The target is a flowering plant's version of macrophage migration inhibitory factor, and the binder is a nanobody. The site combines an aspartate-rich loop near the target's N-terminus, a second loop, and the end of a helix.

Target sequence: MPCLNLSTNVDLDGIDLDPIFAELTKCVSTIMGKPEHFVMVLIKGSVEISFGKNKEAAAYGEVVAMGGLDSAVKKRLIAEIGAILKNRFDIPNTRFFLKVYDTTMAAKLNSKI

Starting nanobody: QVQLVETGGGLVQPGGSLRLSCTASGFLFSLAHMNWVRQAPGKGLEWLSGIGLSGIKKYYADSVKGRFTISRDNAKNTLYLQMNSLQPDDTAVYFCAKGVYYVGGQLHESKRPIWGQGTQVTVSS

A model of the two together, with the target as the first chain:
């Protein structure tokens, strides 16, 4: 089950998040080939972020999934999630970082132990 | 202290123009989406326009689209509304606001909305 966890310094108070959750869910679902009801999206606003010694709009994200995270998928996730954040939150693509975690090996190790 | 202060209202003849300003303090203006809302005499609140952080994404109610222009200057912590082709039914108190949004034909407030005191605009011969 893919999980997208986003943190931003943008003040999300007064932003209708429902269409943004829908857009991010569809994005992850399409890119990773998983049904939307298996996709989790978390968004935290007004988080303190410093990048390059300034506090301009920025975001940090993590995608956690069991499998399906090759380099082509990672590149698409960065580009397309970044585009949604730029369009919806005015966060520049150059100030968005995405970490990707594939839990396949951890799940296999836990089942053998 | 968190504050929004509107200025630039006044009396104008039909077809005239006014530019409203809203000066923000006490919060990170450049990280917040901002809105203009008005209240005509004896009426409810009407959302007019919204603007994203950089000032590139701008949104307008159909009633003002093409006549009003929202903008912001983040260096001055100031939100603007340029109003052209004003008509008598534009007579209202005009507010800038943080923590409001317009969806499904309804104006909604967040948990922590911030409103200015408003500035009166009167369009009359």
């Amino acid at each position: 089950m893919p999980c997208l966890n986003l943190s931003t310094n943008v003040d999300l108070d007064g932003i209708d998040l429902d269409p943004i959750f829908a857009e991010l869910t569809k994005c992850v679902s399409t890119i990773m080939g998983k049904p939307e009801h298996f996709v989790m999206v978390l968004i935290k606003g007004s988080v303190e972020i410093s990048f390059g010694k300034n506090k301009e709009a920025a975001a940090y994200g993590e995608v956690v999934a069991m499998g399906g995270l090759d380099s082509a998928v990672k590149k698409r996730l960065i580009a397309e999630i970044g585009a949604i954040l730029k369009n919806r939150f005015d966060i520049p693509n150059t100030r968005f970082f995405l970490k990707v975690y594939d839990t396949t090996m951890a799940a296999k190790l836990n089942s053998k132990i | 202290q968190v504050q929004l202060v509107e200025t630039g209202g006044g009396l104008v003849q039909p077809g005239g123009s006014l530019r409203l300003s809203c000066t923000a303090s006490g919060f990170l203006f450049s990280l917040a989406h901002m809105n203009w809302v008005r209240q005509a005499p004896g009426k409810g609140l009407e959302w007019l326009s919204g603007i994203g952080l950089s000032g590139i994404k701008k949104y307008y109610a159909d009633s003002v689209k093409g006549r009003f222009t929202i903008s912001r200057d983040n260096a001055k912590n100031t939100l603007y509304l340029q109003m052209n082709s004003l008509q008598p039914d534009d007579t209202a108190v005009y507010f800038c606001a943080k923590g409001v949004y317009y969806v499904g034909g309804q104006l909604h407030e967040s948990k922590r909305p911030i409103w200015g005191q408003g500035t009166q605009v009167t369009v009359s011969s």

Every structure and binding verdict here comes from computation, and none from experiment. Residues are numbered sequentially along each chain, without an antibody numbering scheme. Each trial is compared with the reference, meaning the best design so far, and its edits carry forward only if it ranks higher.

## Trial 1: G99D

The binder's G99, in CDR3, only grazes target residues D13 and G14. G99D against this target: probable impairment, and a large one. The variant has no reliable pose, but a likely problem is the negative charge added beside an already acidic loop, where space may also be short.

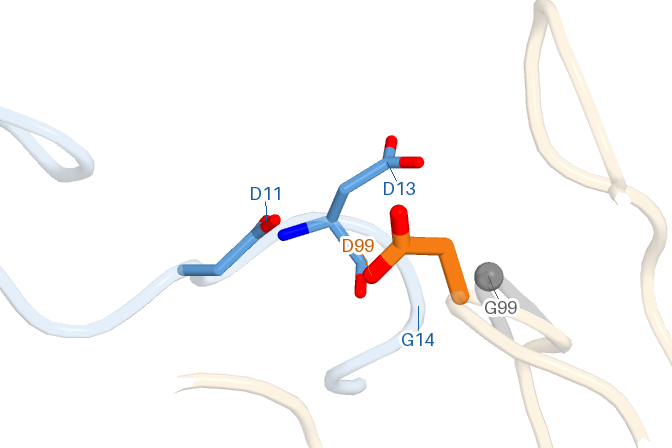
G99D laid onto the reference pose near target D11, D13 and G14, with the old side chain gray, the new one orange and target residues blue. Here and below, any dashes link polar atoms that lie close in one sampled model; the text goes by what most predictions agree on, which may be fewer bonds.

## Trial 2: S110T

The binder's S110, also in CDR3, rests against target D13 and hydrogen-bonds to it. Introduce S110T and what you get is a predicted decline in binding. No dependable pose emerges. Threonine keeps the hydroxyl, so its extra methyl group may be crowding the loop.

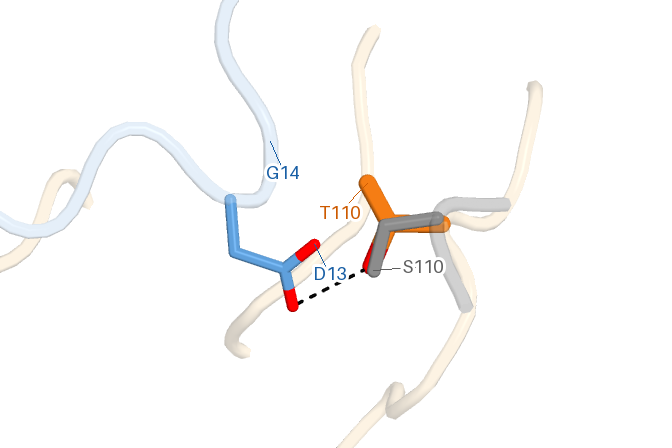
S110T beside target D13 and G14.

## Trial 3: L31Y

In CDR1, the binder's L31 nestles against target N9 and A57 and shares a backbone hydrogen bond with D11. Modeling suggests that with L31Y the binder loses a great deal of affinity. The variant cannot be placed with confidence, perhaps because a rigid aromatic ring is too big for the spot.

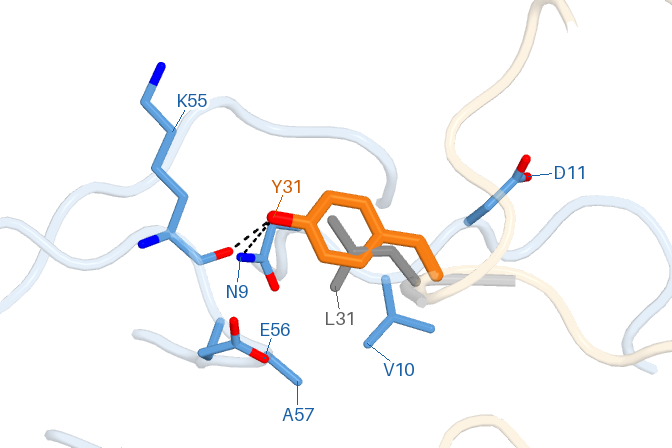
L31Y among target N9, D11, K55 and A57.

## Trial 4: H33D

The binder's H33, in CDR1, leans on target I15. The computed verdict on H33D: an impaired binder. Its pose is uncertain, but a short, charged aspartate is probably a poor partner for hydrophobic isoleucine.

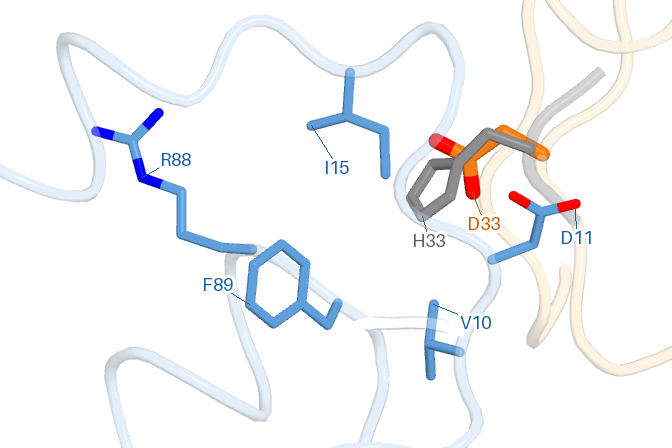
H33D near target D11, I15, R88 and F89.

## Trial 5: H33Y

H33Y replaces the same histidine, next to target I15, with a larger ring. With this edit present, the binder's hold is expected to stay about the same. Tyrosine keeps the I15 contact and adds a hydrogen bond to the backbone of target R88. Either ring seems to serve, and the extra bond brings no clear gain, so histidine stays.

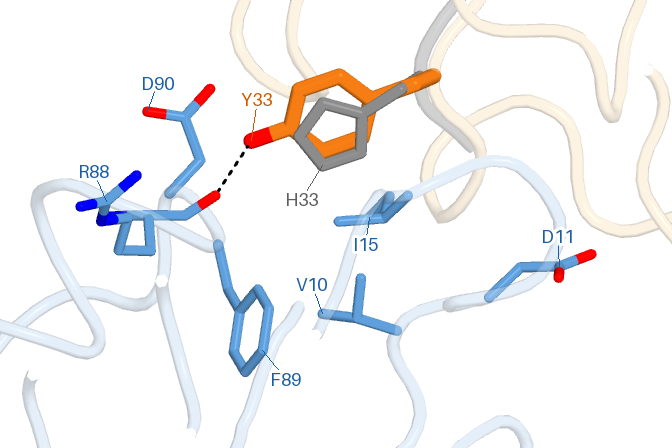
H33Y near target I15, R88, F89 and D90.

## Trial 6: R112K

The binder's R112, in CDR3, makes only glancing contact with target D13. R112K against this target: probably a wash. Lysine brushes D13 just as lightly and carries the same charge, which may be why little changes. Arginine stays.

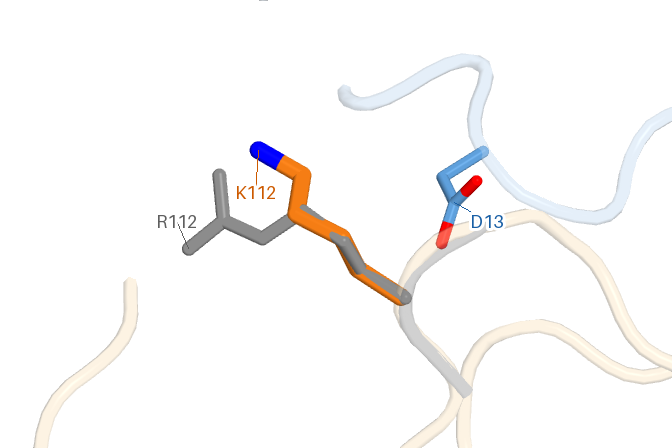
R112K beside target D13.

## Trial 7: K98N

The binder's K98, in CDR3, forms salt bridges with target D11 and D13. Introduce K98N and you get weaker predicted binding. There is no trustworthy pose to inspect, but asparagine is shorter and neutral, so losing those charge pairs is the likely cost.

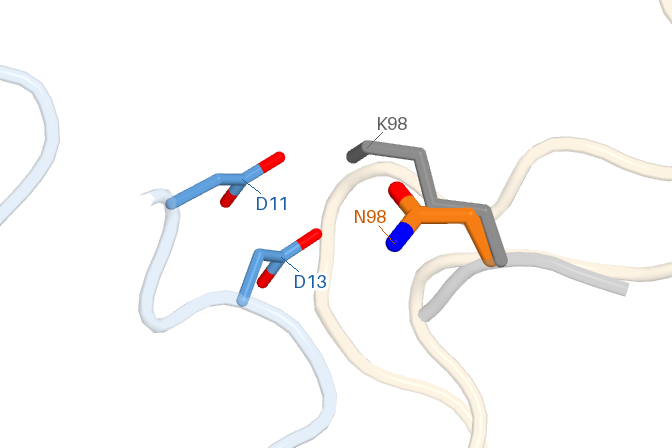
K98N facing target D11 and D13.

## Trial 8: V103S

The binder's V103, in CDR3, lies against target D16. Modeling suggests that with V103S the binder gains affinity. Serine hydrogen-bonds to D16, and a hydroxyl plausibly suits that carboxylate better than valine's methyl groups do. Elsewhere, binder H33 now touches target F89, and binder Y101 reaches target I15. This variant becomes the reference.

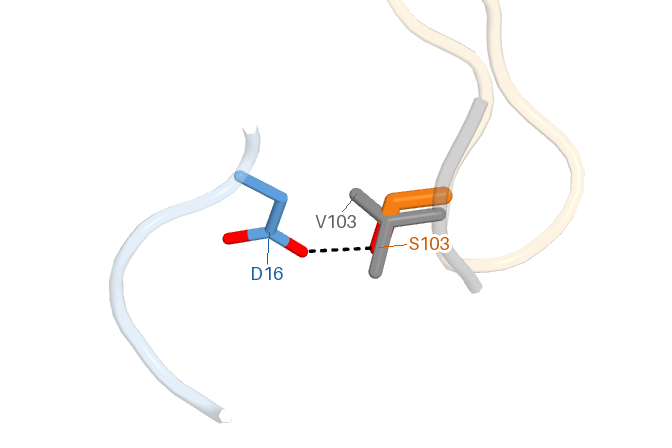
V103S beside target D16.

## Trial 9: S110G

S110G removes the binder side chain that touches and hydrogen-bonds to target D13. The computed verdict: an improved binder, and the new reference.

Glycine itself hardly meets D13, but the backbones of binder K111 and R112 now both hydrogen-bond to it. Binder K57 also gains a hydrogen bond to target N87. Together with the threonine result, this suggests that less bulk or more flexibility here lets CDR3 settle around the aspartate.

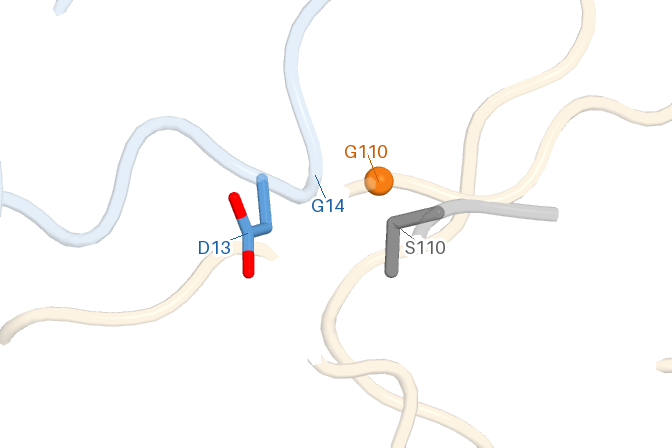
S110G beside target D13 and G14.

## Trial 10: L31W

L31W enlarges the binder leucine that sits against target N9 and A57. With tryptophan present, the binder's hold is predicted to loosen. The new residue keeps the N9 contact and the backbone bond to target D11, reaches target S46 and E48, and hydrogen-bonds to the backbone of target K55. It loses A57, however. As with tyrosine, a big ring seems to fit less well than leucine.

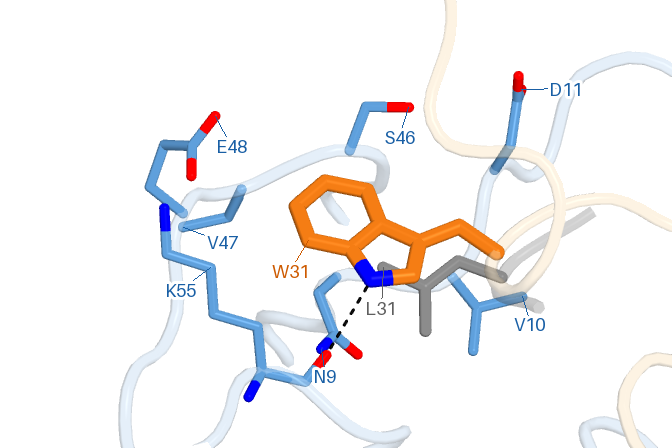
L31W among target N9, D11, S46, E48 and K55.

## Trial 11: G99H and S103R

The binder's G99 skims target D13 and G14, while its S103 touches and hydrogen-bonds to target D16. G99H with S103R: probable severe impairment.

The new contacts look attractive, since histidine hydrogen-bonds to target D11 and D13 and arginine forms salt bridges with target D16 and D18. They do not explain the result, and this trial cannot divide the blame between the edits.

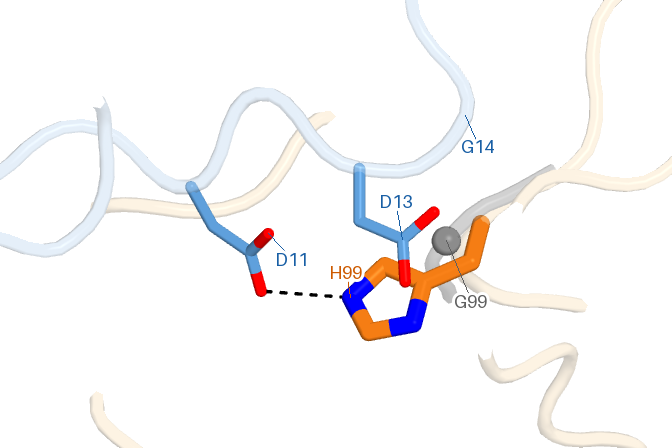
G99H near target D11, D13 and G14.

## Trial 12: L28R and G52Q

The binder's L28, in CDR1, is just within reach of target K55, as its G52, in CDR2, is of target D90. Introduce L28R and G52Q and what you get is a large predicted improvement in binding. Both edits enter the reference.

Glutamine lies against D90 and hydrogen-bonds to the backbone of target N87, while binder H33 gains a hydrogen bond to the backbone of target F89. Arginine rests against K55 despite their shared positive charge. Better bonding at the helix end is a plausible explanation, but neither edit is tested alone, so the credit belongs to the pair.

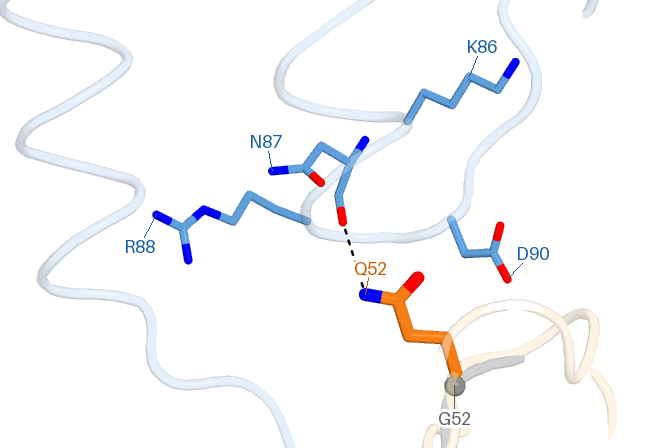
G52Q near target K86, N87, R88 and D90.

## Trial 13: Y101W

The binder's Y101, in CDR3, lies across target G14, I15 and D16. Modeling suggests that with Y101W the binder loses affinity. Tryptophan finds no stable contact, and the binder also loses H33's contact with target I15 and the hydrogen bonds from its S103 and R112. Binder V100 picks up I15 and binder K98 pairs with target D13, but these apparently do not make up for an unsettled CDR3.

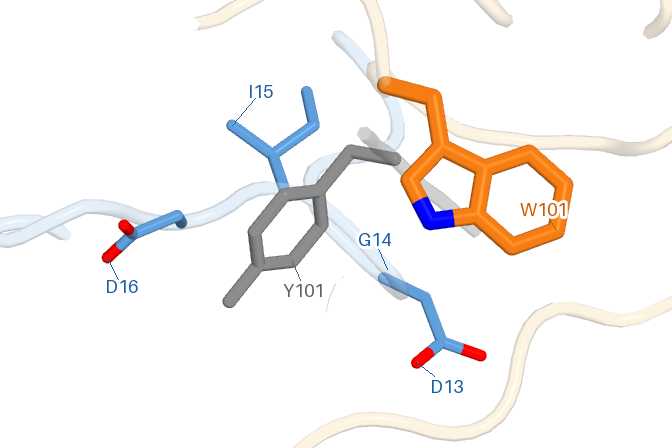
Y101W along target D13, G14, I15 and D16.

## Trial 14: V100D

The binder's V100, in CDR3, has only faint contact with target D13 and G14. The computed verdict on V100D: an impaired binder. Aspartate makes a backbone hydrogen bond with G14 and touches target I15, and binder K98 gains a salt bridge to D13. Meanwhile, binder Y101 loses both G14 and I15. That displacement, or the added negative charge near an acidic loop, may be responsible.

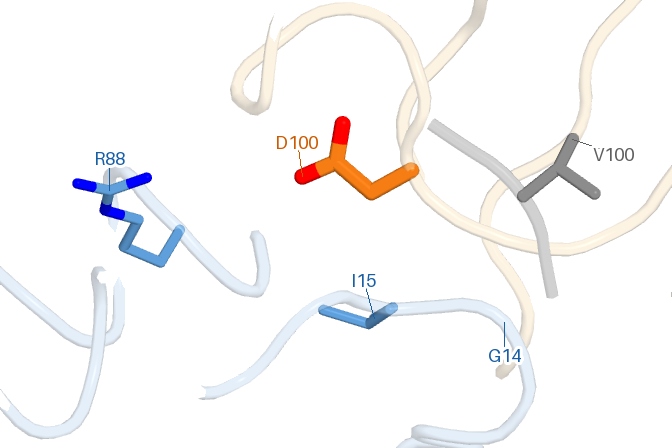
V100D near target G14, I15 and R88, with the old binder laid onto the new pose.

## Trial 15: Y101F

Y101F removes just the hydroxyl from the binder ring that covers target G14, I15 and D16. With this edit in place, the binder's grip is expected to loosen. Like tryptophan, phenylalanine makes no lasting contact. Binder H33 again loses I15, and binder S103 lets go of D16. The hydroxyl may help seat the ring, although no hydrogen bond from it to the target is seen.

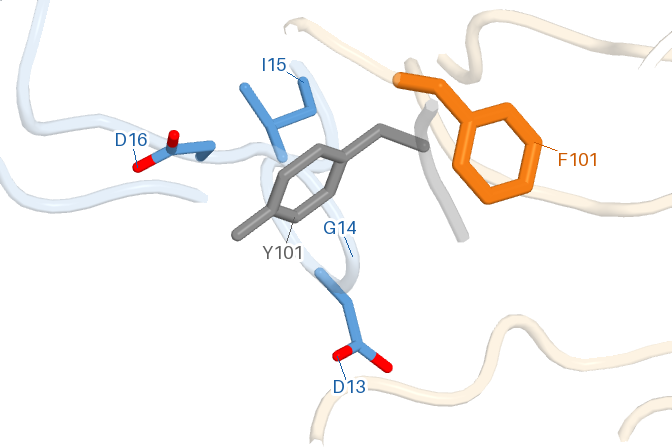
Y101F along target D13, G14, I15 and D16.

## Trial 16: L53V and K98F

The binder's L53, in CDR2, touches target V10 and D90, and its K98 has a salt bridge to target D11. L53V with K98F: probable impairment, by a wide margin.

Valine keeps the contact and backbone hydrogen bond with D90 but falls short of V10. Phenylalanine scarcely reaches D11, and binder H33 loses its bond to target F89. The lost charge echoes K98N, though either edit could contribute.

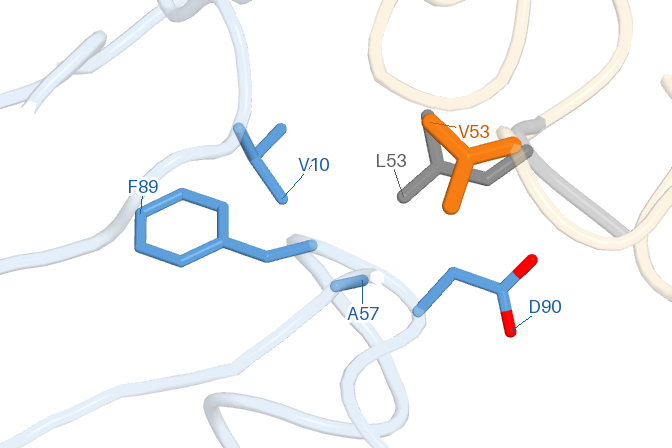
L53V among target V10, A57, F89 and D90.

## Trial 17: G99F

G99F puts a large ring on the binder glycine that grazes target D13 and G14. Introduce it and you get a steep decline in predicted binding. Phenylalanine presses against D13, and binder R112 loses its backbone bond to that residue. Every variant with a side chain at this position ranks far lower, which suggests a need for glycine's small size or backbone freedom.

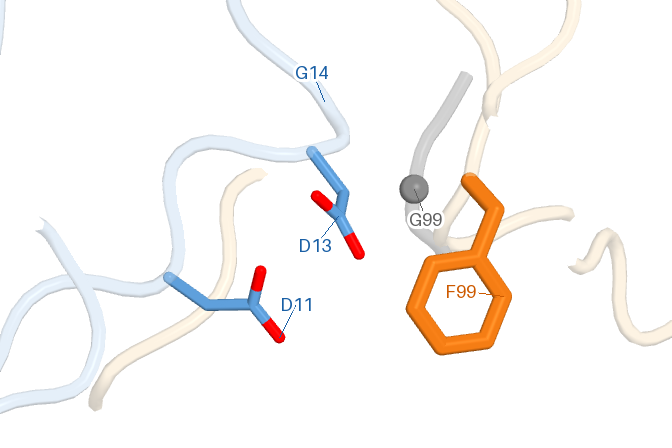
G99F near target D11, D13 and G14.

## What this target wants

The best design overall comes from trial 12 and carries L28R, G52Q, V103S and S110G. It ranks far above the start, with a confidently predicted interface.

Final nanobody: QVQLVETGGGLVQPGGSLRLSCTASGFRFSLAHMNWVRQAPGKGLEWLSGIQLSGIKKYYADSVKGRFTISRDNAKNTLYLQMNSLQPDDTAVYFCAKGVYYSGGQLHEGKRPIWGQGTQVTVSS

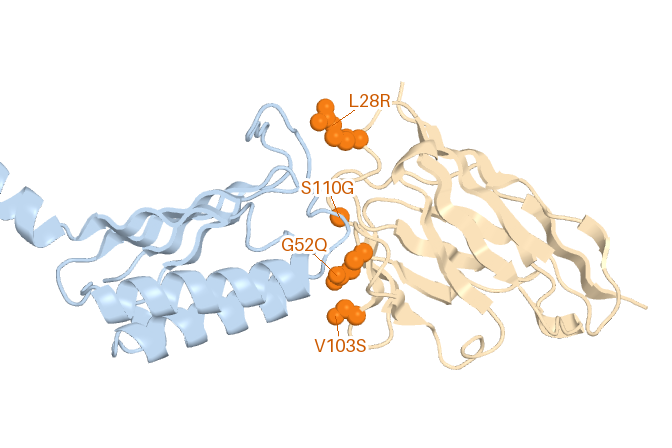
The whole final complex, with the target pale blue, the binder pale orange and the side chains that differ from the start as orange spheres.

Along the target's acidic loop, the predictions favor a lysine at binder position 98 to pair with D11, a small hydrogen-bonding serine at 103 for D16, and a tyrosine at 101 lying across G14 to D16. They also favor glycine at binder positions 99 and 110, with the backbone of 111 and 112 bonding to target D13.

Around the helix end, the favored binder offers hydrogen bonds from Q52, S54 and K57 to target N87 and D90. Its R28 arrives with Q52, so their separate value is unknown. The favored binder also has a ring at 33 against target I15, a leucine at 31 against target N9 and A57, and a less directly tested leucine at 53 against target V10.

On the binder, the predictions argue against aspartate at 33, 99 or 100, large rings at 31, added bulk at 99 or 110, loss of the charge at 98, and phenylalanine or tryptophan at 101. They favor side chains that leave their neighbors well seated, and a new contact alone is no promise of stronger predicted binding.